# A minibinder against Lysinibacillus aconitate hydratase

The starting design, a 90-residue minibinder, sat against aconitate hydratase from an unclassified Lysinibacillus, possibly just one domain of it. Its first strand paired with a target strand, while its two helices lay along the target's helices.

Target sequence: MFDVIRYLFICSKIMKTVFLPMMDSLLKDLRQEYFNLKRELAQKRIRVVGWQPVDEYFSDVQVATAGNDVVLRYANQALKSQVEKLLANHIRVALE

Starting design: DPPKVIIVGPDENGDFRVIREDGDDDDDQIALLVAKLLALESLRREVEAVLRSAAAARRGGDDDDDDDAVRAAYRAALDLIRRVLRSLSQ

Predicted complex (target, then binder):
Amino acid sequence: MFDVIRYLFICSKIMKTVFLPMMDSLLKDLRQEYFNLKRELAQKRIRVVGWQPVDEYFSDVQVATAGNDVVLRYANQALKSQVEKLLANHIRVALE
Amino acid sequence: DPPKVIIVGPDENGDFRVIREDGDDDDDQIALLVAKLLALESLRREVEAVLRSAAAARRGGDDDDDDDAVRAAYRAALDLIRRVLRSLSQ
């Protein structure tokens, strides 16, 4: 039932020739950027060791440093906005 | 020695800003870099979910397993596609 619609949507010519290759390329770029950033943080002796929500509005991220550990309390909407900026930037670059 | 808590919120442009009156420059850099790392991980997970859903559909999803999980994955894929299309219209 919905499997037929899902199957047709996923296997359509545009999905196969445009969207899925774009997602494959994006995934490759995101993995490389993640590795590079994680290495930069490691060079600064910074490592993320945990993440948990505090409530509907905030999340805490535990960070180990060369000195004292810190807890970063992020507004959830700011984190979501950052994700959308990354997506938009990568898509724009991929089309140029 | 309890760890210090650094509050990070959006600025007027939607970027990150440390909301401490006596902030340390190192804390600002840590908060920005960690936020980027988290965003990269989050977006990667979304893209991986779309690619997994596409691969499963091509293998012939005859299984009538957890329809809620499959429907959620399909909805996530459509949501990502919609966001990509919005980005392209700019």

All structures and binding changes here were computed, and none was measured. Residues are the binder's unless assigned to the target.

## p.Val8Phe/p.Asp15His/p.Glu48Val

In the first strand, Val8 made backbone hydrogen bonds to target Arg73 and Ala75. Asp15 and Glu48 formed salt bridges with target Lys85 and Arg31. This mutant retained roughly the predicted affinity of the parent sequence, which stayed in place. Phe8 met target Phe58, perhaps offsetting the loss of those hydrogen bonds and both bridges.

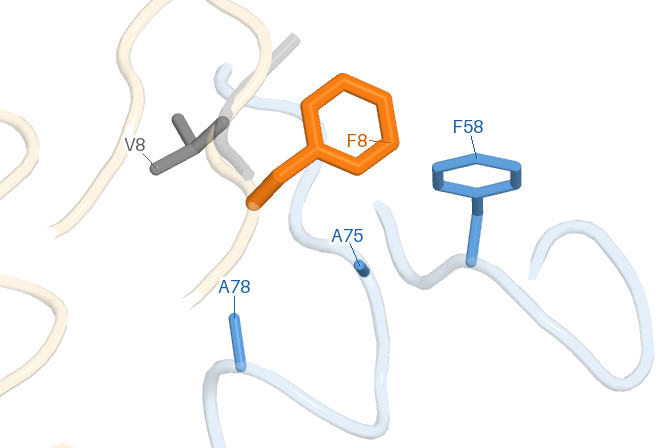
p.Val8Phe near target Phe58 and Ala75, with the old binder overlaid on the new pose (old side chain gray, new orange, target blue). In every panel, a dashed line is a polar contact in that particular model; only those that persist from model to model count as bonds in the text.

## p.Ile30Arg/p.Val47Pro/p.Tyr74Asp

In the first helix, Ile30 touched target Ile46, and Val47 touched target Met23, Leu26 and Leu27. Second-helix Tyr74 met target Arg6. The mutant's predicted binding fell far below that of the parent sequence. Pro47 kept only target Leu27 and may have distorted its helix, while Asp74 made little contact.

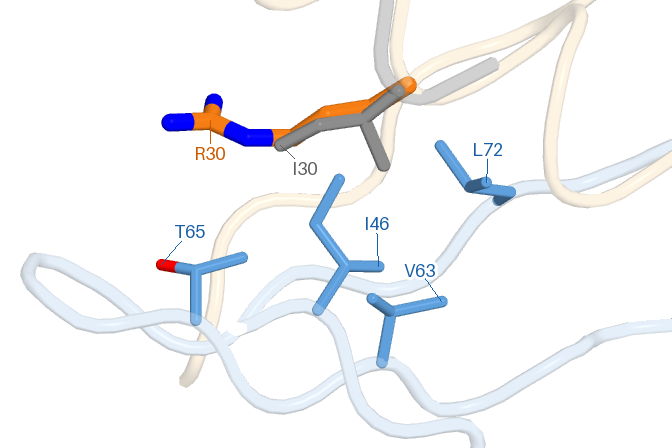
p.Ile30Arg near target Ile46 and Thr65.

## p.Gln29Arg/p.Ile30Arg/p.Val70Gln

Gln29 had no stable partner, Ile30 lay against target Ile46, and Val70 against target Phe2. Predicted affinity held about steady, and the parent sequence was kept. Arg29 approached the like-charged target Lys44. Arg30 again reached target Thr65; its apparent tolerance here suggested that the previous loss arose at position 47 or 74.

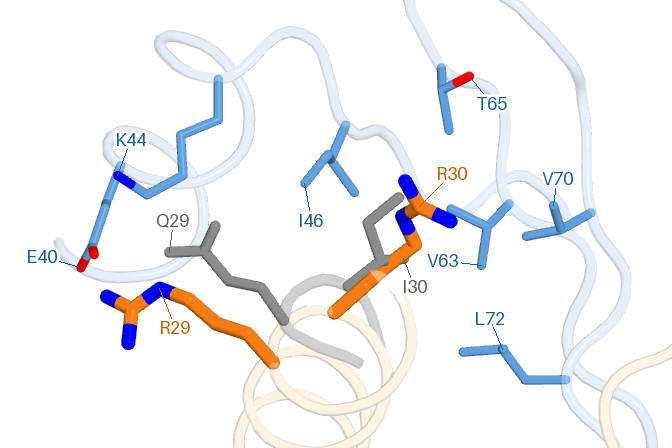
p.Gln29Arg/p.Ile30Arg near target Lys44, Ile46 and Thr65.

## p.Leu43Met/p.Ala57Val/p.Ser87Thr

Leu43 nestled among target Leu30, Val83, Leu86 and Leu87. Ala57 touched target Ile10, and Ser87 touched target Ala88 and Ile91. Introducing these mutations raised predicted binding, and the mutant became the parent sequence. Flexible Met43 reached target His90, Val57 met target Met15 and Lys16, and Arg58 gained a salt bridge to target Asp24. The first helix may have seated better, though no mutation could be credited alone.

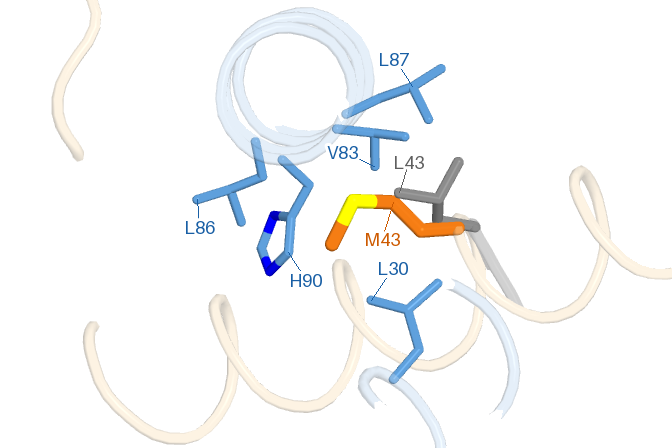
p.Leu43Met among target Leu30, Leu86, Leu87 and His90.

## p.Leu40Tyr/p.Asp62Asn/p.Val84Ile

Leu40 contacted target Glu33 and Tyr34, loop residue Asp62 had no steady partner, and Val84 touched target Leu87, Ala88 and Ile91. In the model, these mutations left the binder holding on less tightly. Tyr40 added contacts, including a hydrogen bond to target His90, but Ile84 lost target Ala88 and Ala35 lost its hydrogen bond to target Tyr74. Those losses may have outweighed the gain.

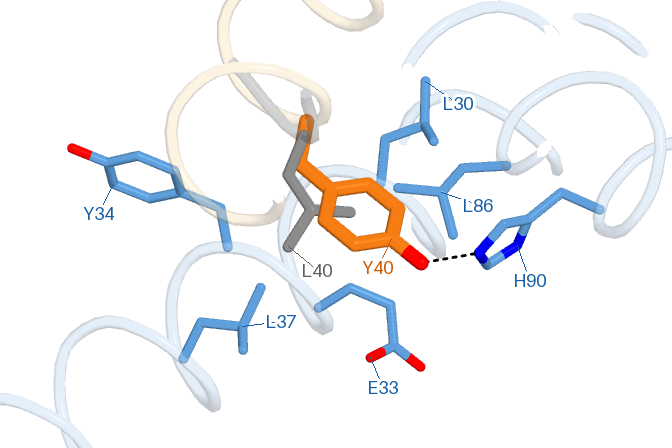
p.Leu40Tyr near target Tyr34 and His90.

## p.Phe16Met/p.Lys36Arg/p.Leu40Tyr

Second-strand Phe16 rested on target Tyr74, Ala78, Leu79 and Gln82. Lys36 touched target Leu37, and Leu40 touched target Glu33 and Tyr34. Predicted binding improved, making this the new parent sequence. Met16 and Arg36 kept the same partners, while Tyr40 added target Leu30 and Leu37 and hydrogen-bonded to target His90. A large ring with a polar tip plausibly suited this partly polar site, but the previous mutant showed that its companions mattered.

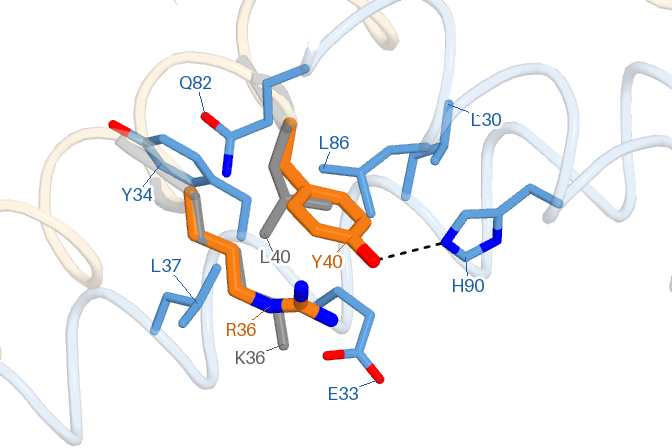
p.Lys36Arg/p.Leu40Tyr near target Leu30, Leu37 and His90.

## p.Pro10His/p.Arg58Trp/p.Gly61Ala

Pro10 touched target Ala78. Arg58 lay on target Leu20 and paired with target Asp24, and the loop backbone at Gly61 hydrogen-bonded to target Lys16. Predicted affinity diminished sharply relative to the parent sequence. Trp58 spread over target Met15, Lys16 and Leu20, but the salt bridge and the loop's hydrogen bond both vanished, a likely cost.

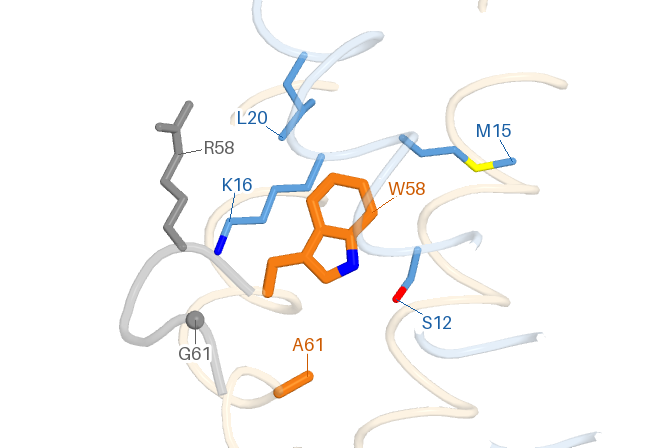
p.Arg58Trp/p.Gly61Ala near target Lys16 and Leu20, with the old binder overlaid on the new pose.

## p.Ala54Leu/p.Arg58Trp/p.Gly61Ala

Ala54 sat on target Leu20, while Arg58 and Gly61 bonded to target Asp24 and Lys16. The mutant greatly underperformed the parent sequence in predicted binding. Leu54 moved to target Phe19, and the same two polar links disappeared. This implicated the shared pair of mutations without separating them.

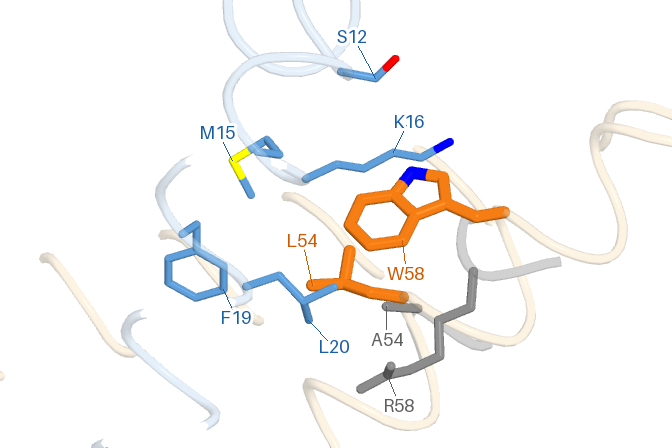
p.Ala54Leu/p.Arg58Trp near target Phe19 and Leu20, with the old binder overlaid on the new pose.

## p.Lys4His/p.Arg36Ile/p.Glu41Asp

Lys4 leaned on target Val70 and hydrogen-bonded to the backbone of target Val71. Arg36 touched target Leu37, and Glu41 touched target Tyr34. Computed affinity declined steeply. His4 kept only the backbone bond, yet Ile36 gained target Gln82 and Leu86. The contacts explained little; isoleucine and aspartate may have suited the helix less well.

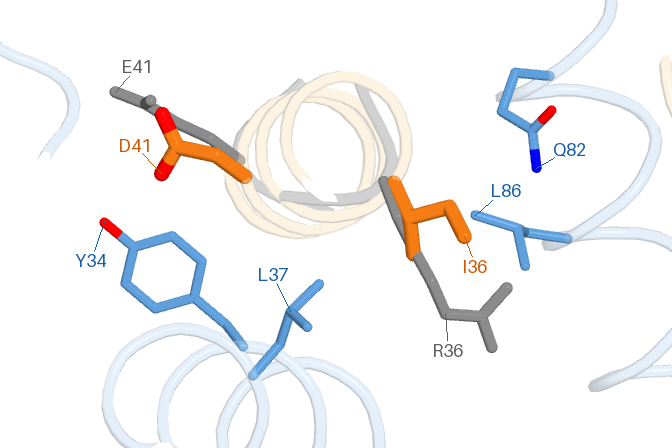
p.Arg36Ile/p.Glu41Asp near target Tyr34, Leu37 and Leu86.

## p.Val5Met/p.Val70Ala/p.Leu88Phe

Val5 contacted target Arg73. In the second helix, Val70 met target Ser12, and Leu88 met target Ala88 and Arg92. Introducing these mutations lowered predicted binding. Met5 added target Val71, but Ala70 only grazed the target and Phe88 found no stable partner, probably loosening both ends of that helix.

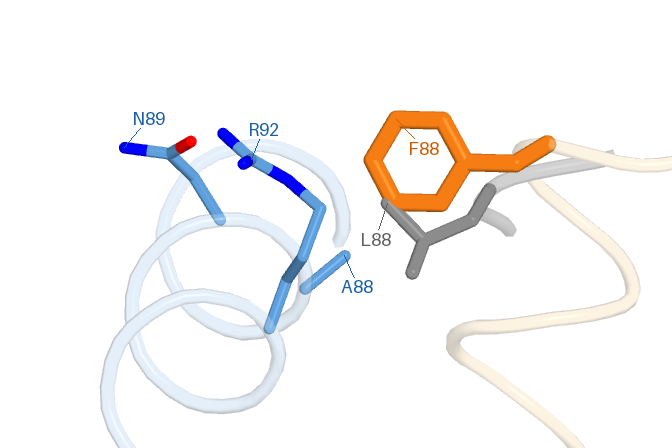
p.Leu88Phe near target Ala88 and Arg92.

## p.Glu41Met/p.Glu48Phe/p.Val50Ile

Glu41 touched target Tyr34, Glu48 engaged target Leu27 and Arg31, and Val50 touched target Phe19. The mutant was predicted to bind less tightly. Phe48 gave up the salt bridge, and Ile50 lost its contact. Since that bridge had been shed earlier without evident harm, ring bulk or the lost packing seemed likelier causes.

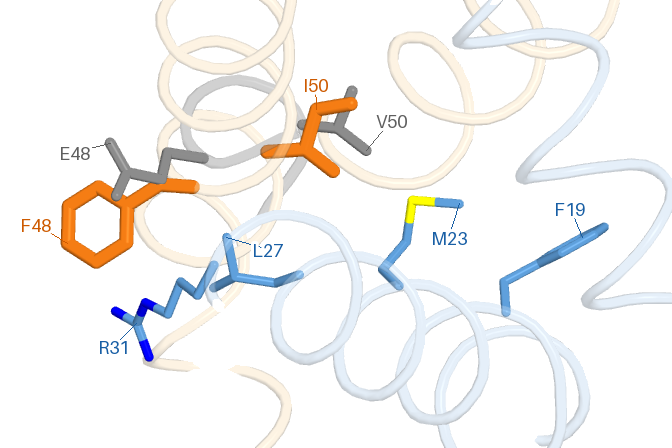
p.Glu48Phe/p.Val50Ile near target Phe19, Leu27 and Arg31.

## p.Ala39Met/p.Tyr40Phe/p.Val57Asp

Ala39 touched target Gln82, Tyr40 hydrogen-bonded to target His90, and Val57 lay against target Lys16. Modelled binding worsened greatly. Met39 reached target Val83 and Leu86, but Phe40 lacked the bonding hydroxyl, and Asp57 made no lasting contact. Either loss, or crowding at position 39, could have contributed.

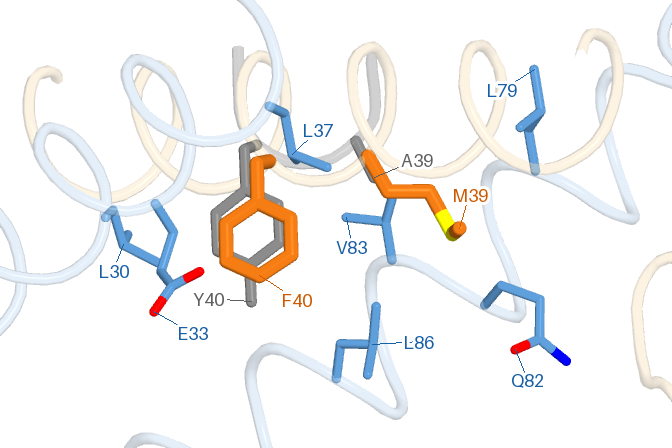
p.Ala39Met/p.Tyr40Phe near target Leu30, Gln82 and Leu86.

## p.Val5Phe/p.Ala31Phe/p.Leu37Phe

Val5 touched target Arg73, and the Ala31 backbone bonded to target Tyr74. Leu37 fitted among target Tyr34, Leu37, Lys38 and Leu41. Predicted affinity dropped far below that of the parent sequence. Every ring gained a partner, but Phe37 took over target Val48 from Val34, hinting at overpacking.

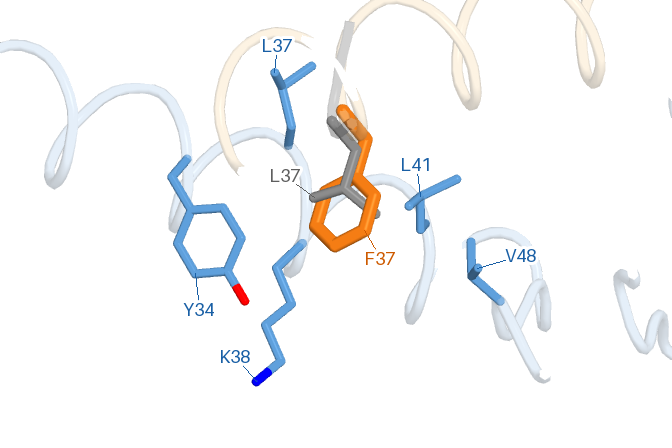
p.Leu37Phe among target Tyr34, Leu41 and Val48.

## p.Arg36Val/p.Val47Tyr/p.Glu48Asp

Arg36 touched target Leu37, Val47 sat among target Met23, Leu26, Leu27 and Leu30, and Glu48 paired with target Arg31. The mutant's predicted binding trailed the parent sequence by a wide margin. Tyr47 hydrogen-bonded to target His90 while Tyr40 stopped packing there, suggesting competition. Shorter Asp48 lost the salt bridge.

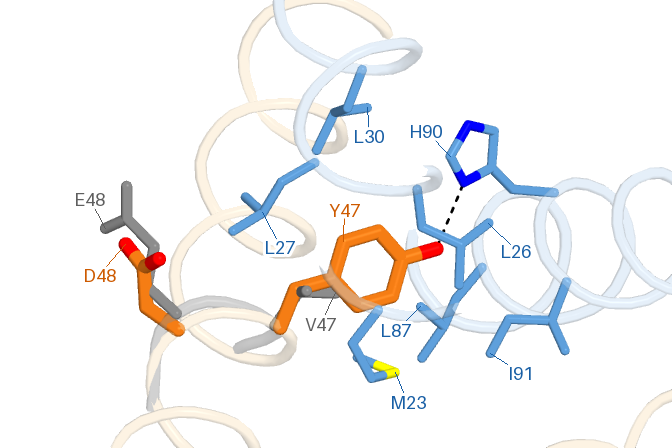
p.Val47Tyr/p.Glu48Asp near target Leu27 and His90.

## p.Val47Phe/p.Arg58Asn/p.Tyr74Glu

Val47 occupied its hydrophobic patch, Arg58 paired with target Asp24, and Tyr74 covered target Cys11 and Met15. Predicted affinity declined. Phe47 added target Leu87, Asn58 traded the salt bridge for a hydrogen bond to target Lys16, and Glu74 lost contact. An acidic side chain probably suited Tyr74's nonpolar site poorly.

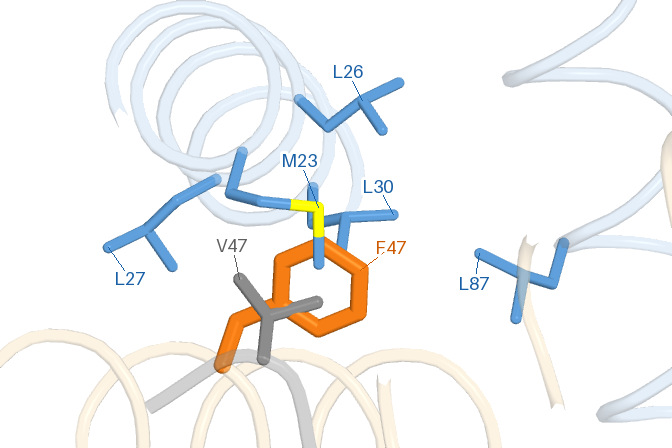
p.Val47Phe among target Met23, Leu27 and Leu87.

## p.Val5Ile/p.Ala35Pro/p.Ala73Ser

Val5 touched target Arg73, Ala35 packed and hydrogen-bonded against target Tyr74, and Ala73 brushed target Met15. Introducing these mutations reduced computed binding. Pro35 met target Leu72 instead, Met16 lost target Tyr74 and Leu79, and Val8 lost its bond to target Ala75. Proline, lacking an amide hydrogen, likely disrupted this junction of helix and strands.

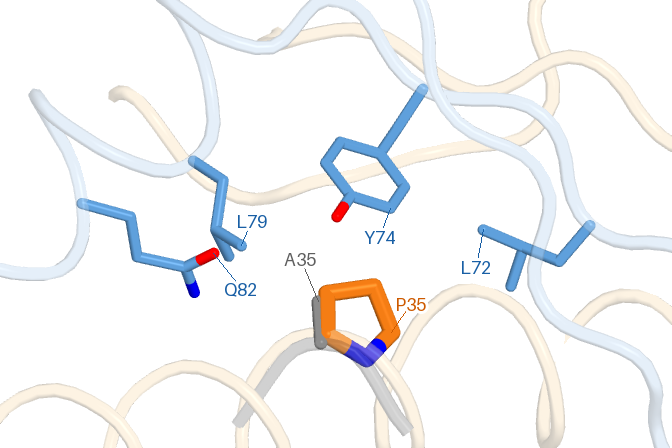
p.Ala35Pro near target Leu72 and Tyr74.

## Final design

The best design carried p.Phe16Met/p.Lys36Arg/p.Leu40Tyr/p.Leu43Met/p.Ala57Val/p.Ser87Thr. It was predicted to bind far better than the starting design, with a confidently modelled interface.

Final sequence: DPPKVIIVGPDENGDMRVIREDGDDDDDQIALLVARLLAYESMRREVEAVLRSAAAVRRGGDDDDDDDAVRAAYRAALDLIRRVLRTLSQ

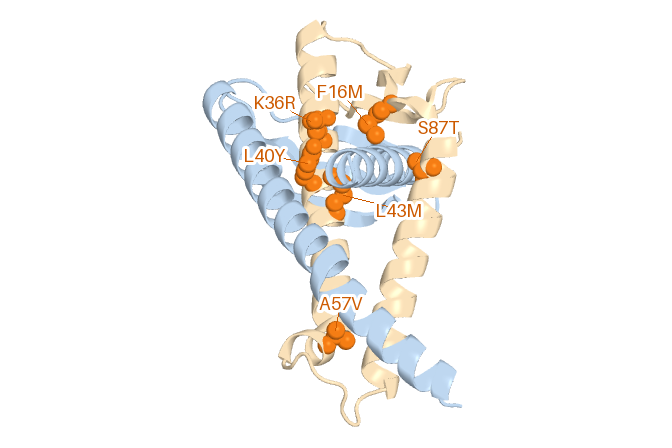
The final complex, with the target pale blue, the binder pale orange and side chains changed from the start as orange spheres.

## What the predictions favored

The modelled interface rested on backbone pairing from binder residues 4, 6 and 8 to target Val71, Arg73 and Ala75, and on a closely fitted first helix. The predictions favored alanine at 31 and 35 against target Tyr74, medium or small aliphatic side chains at 37, 47, 50 and 57, methionine at 16 and 43, and Tyr40 reaching target His90. They also favored a long basic side chain at 36, Arg58 opposite target Asp24, Gly61 beside target Lys16, and nonpolar packing from Tyr74 and Leu88.

Mutants with prolines in the first helix, large rings at 37, 47 or 58, or acids at 57 or 74 fared worse in prediction, even when they added contacts. Because mutations always came in threes, these preferences remained inferences.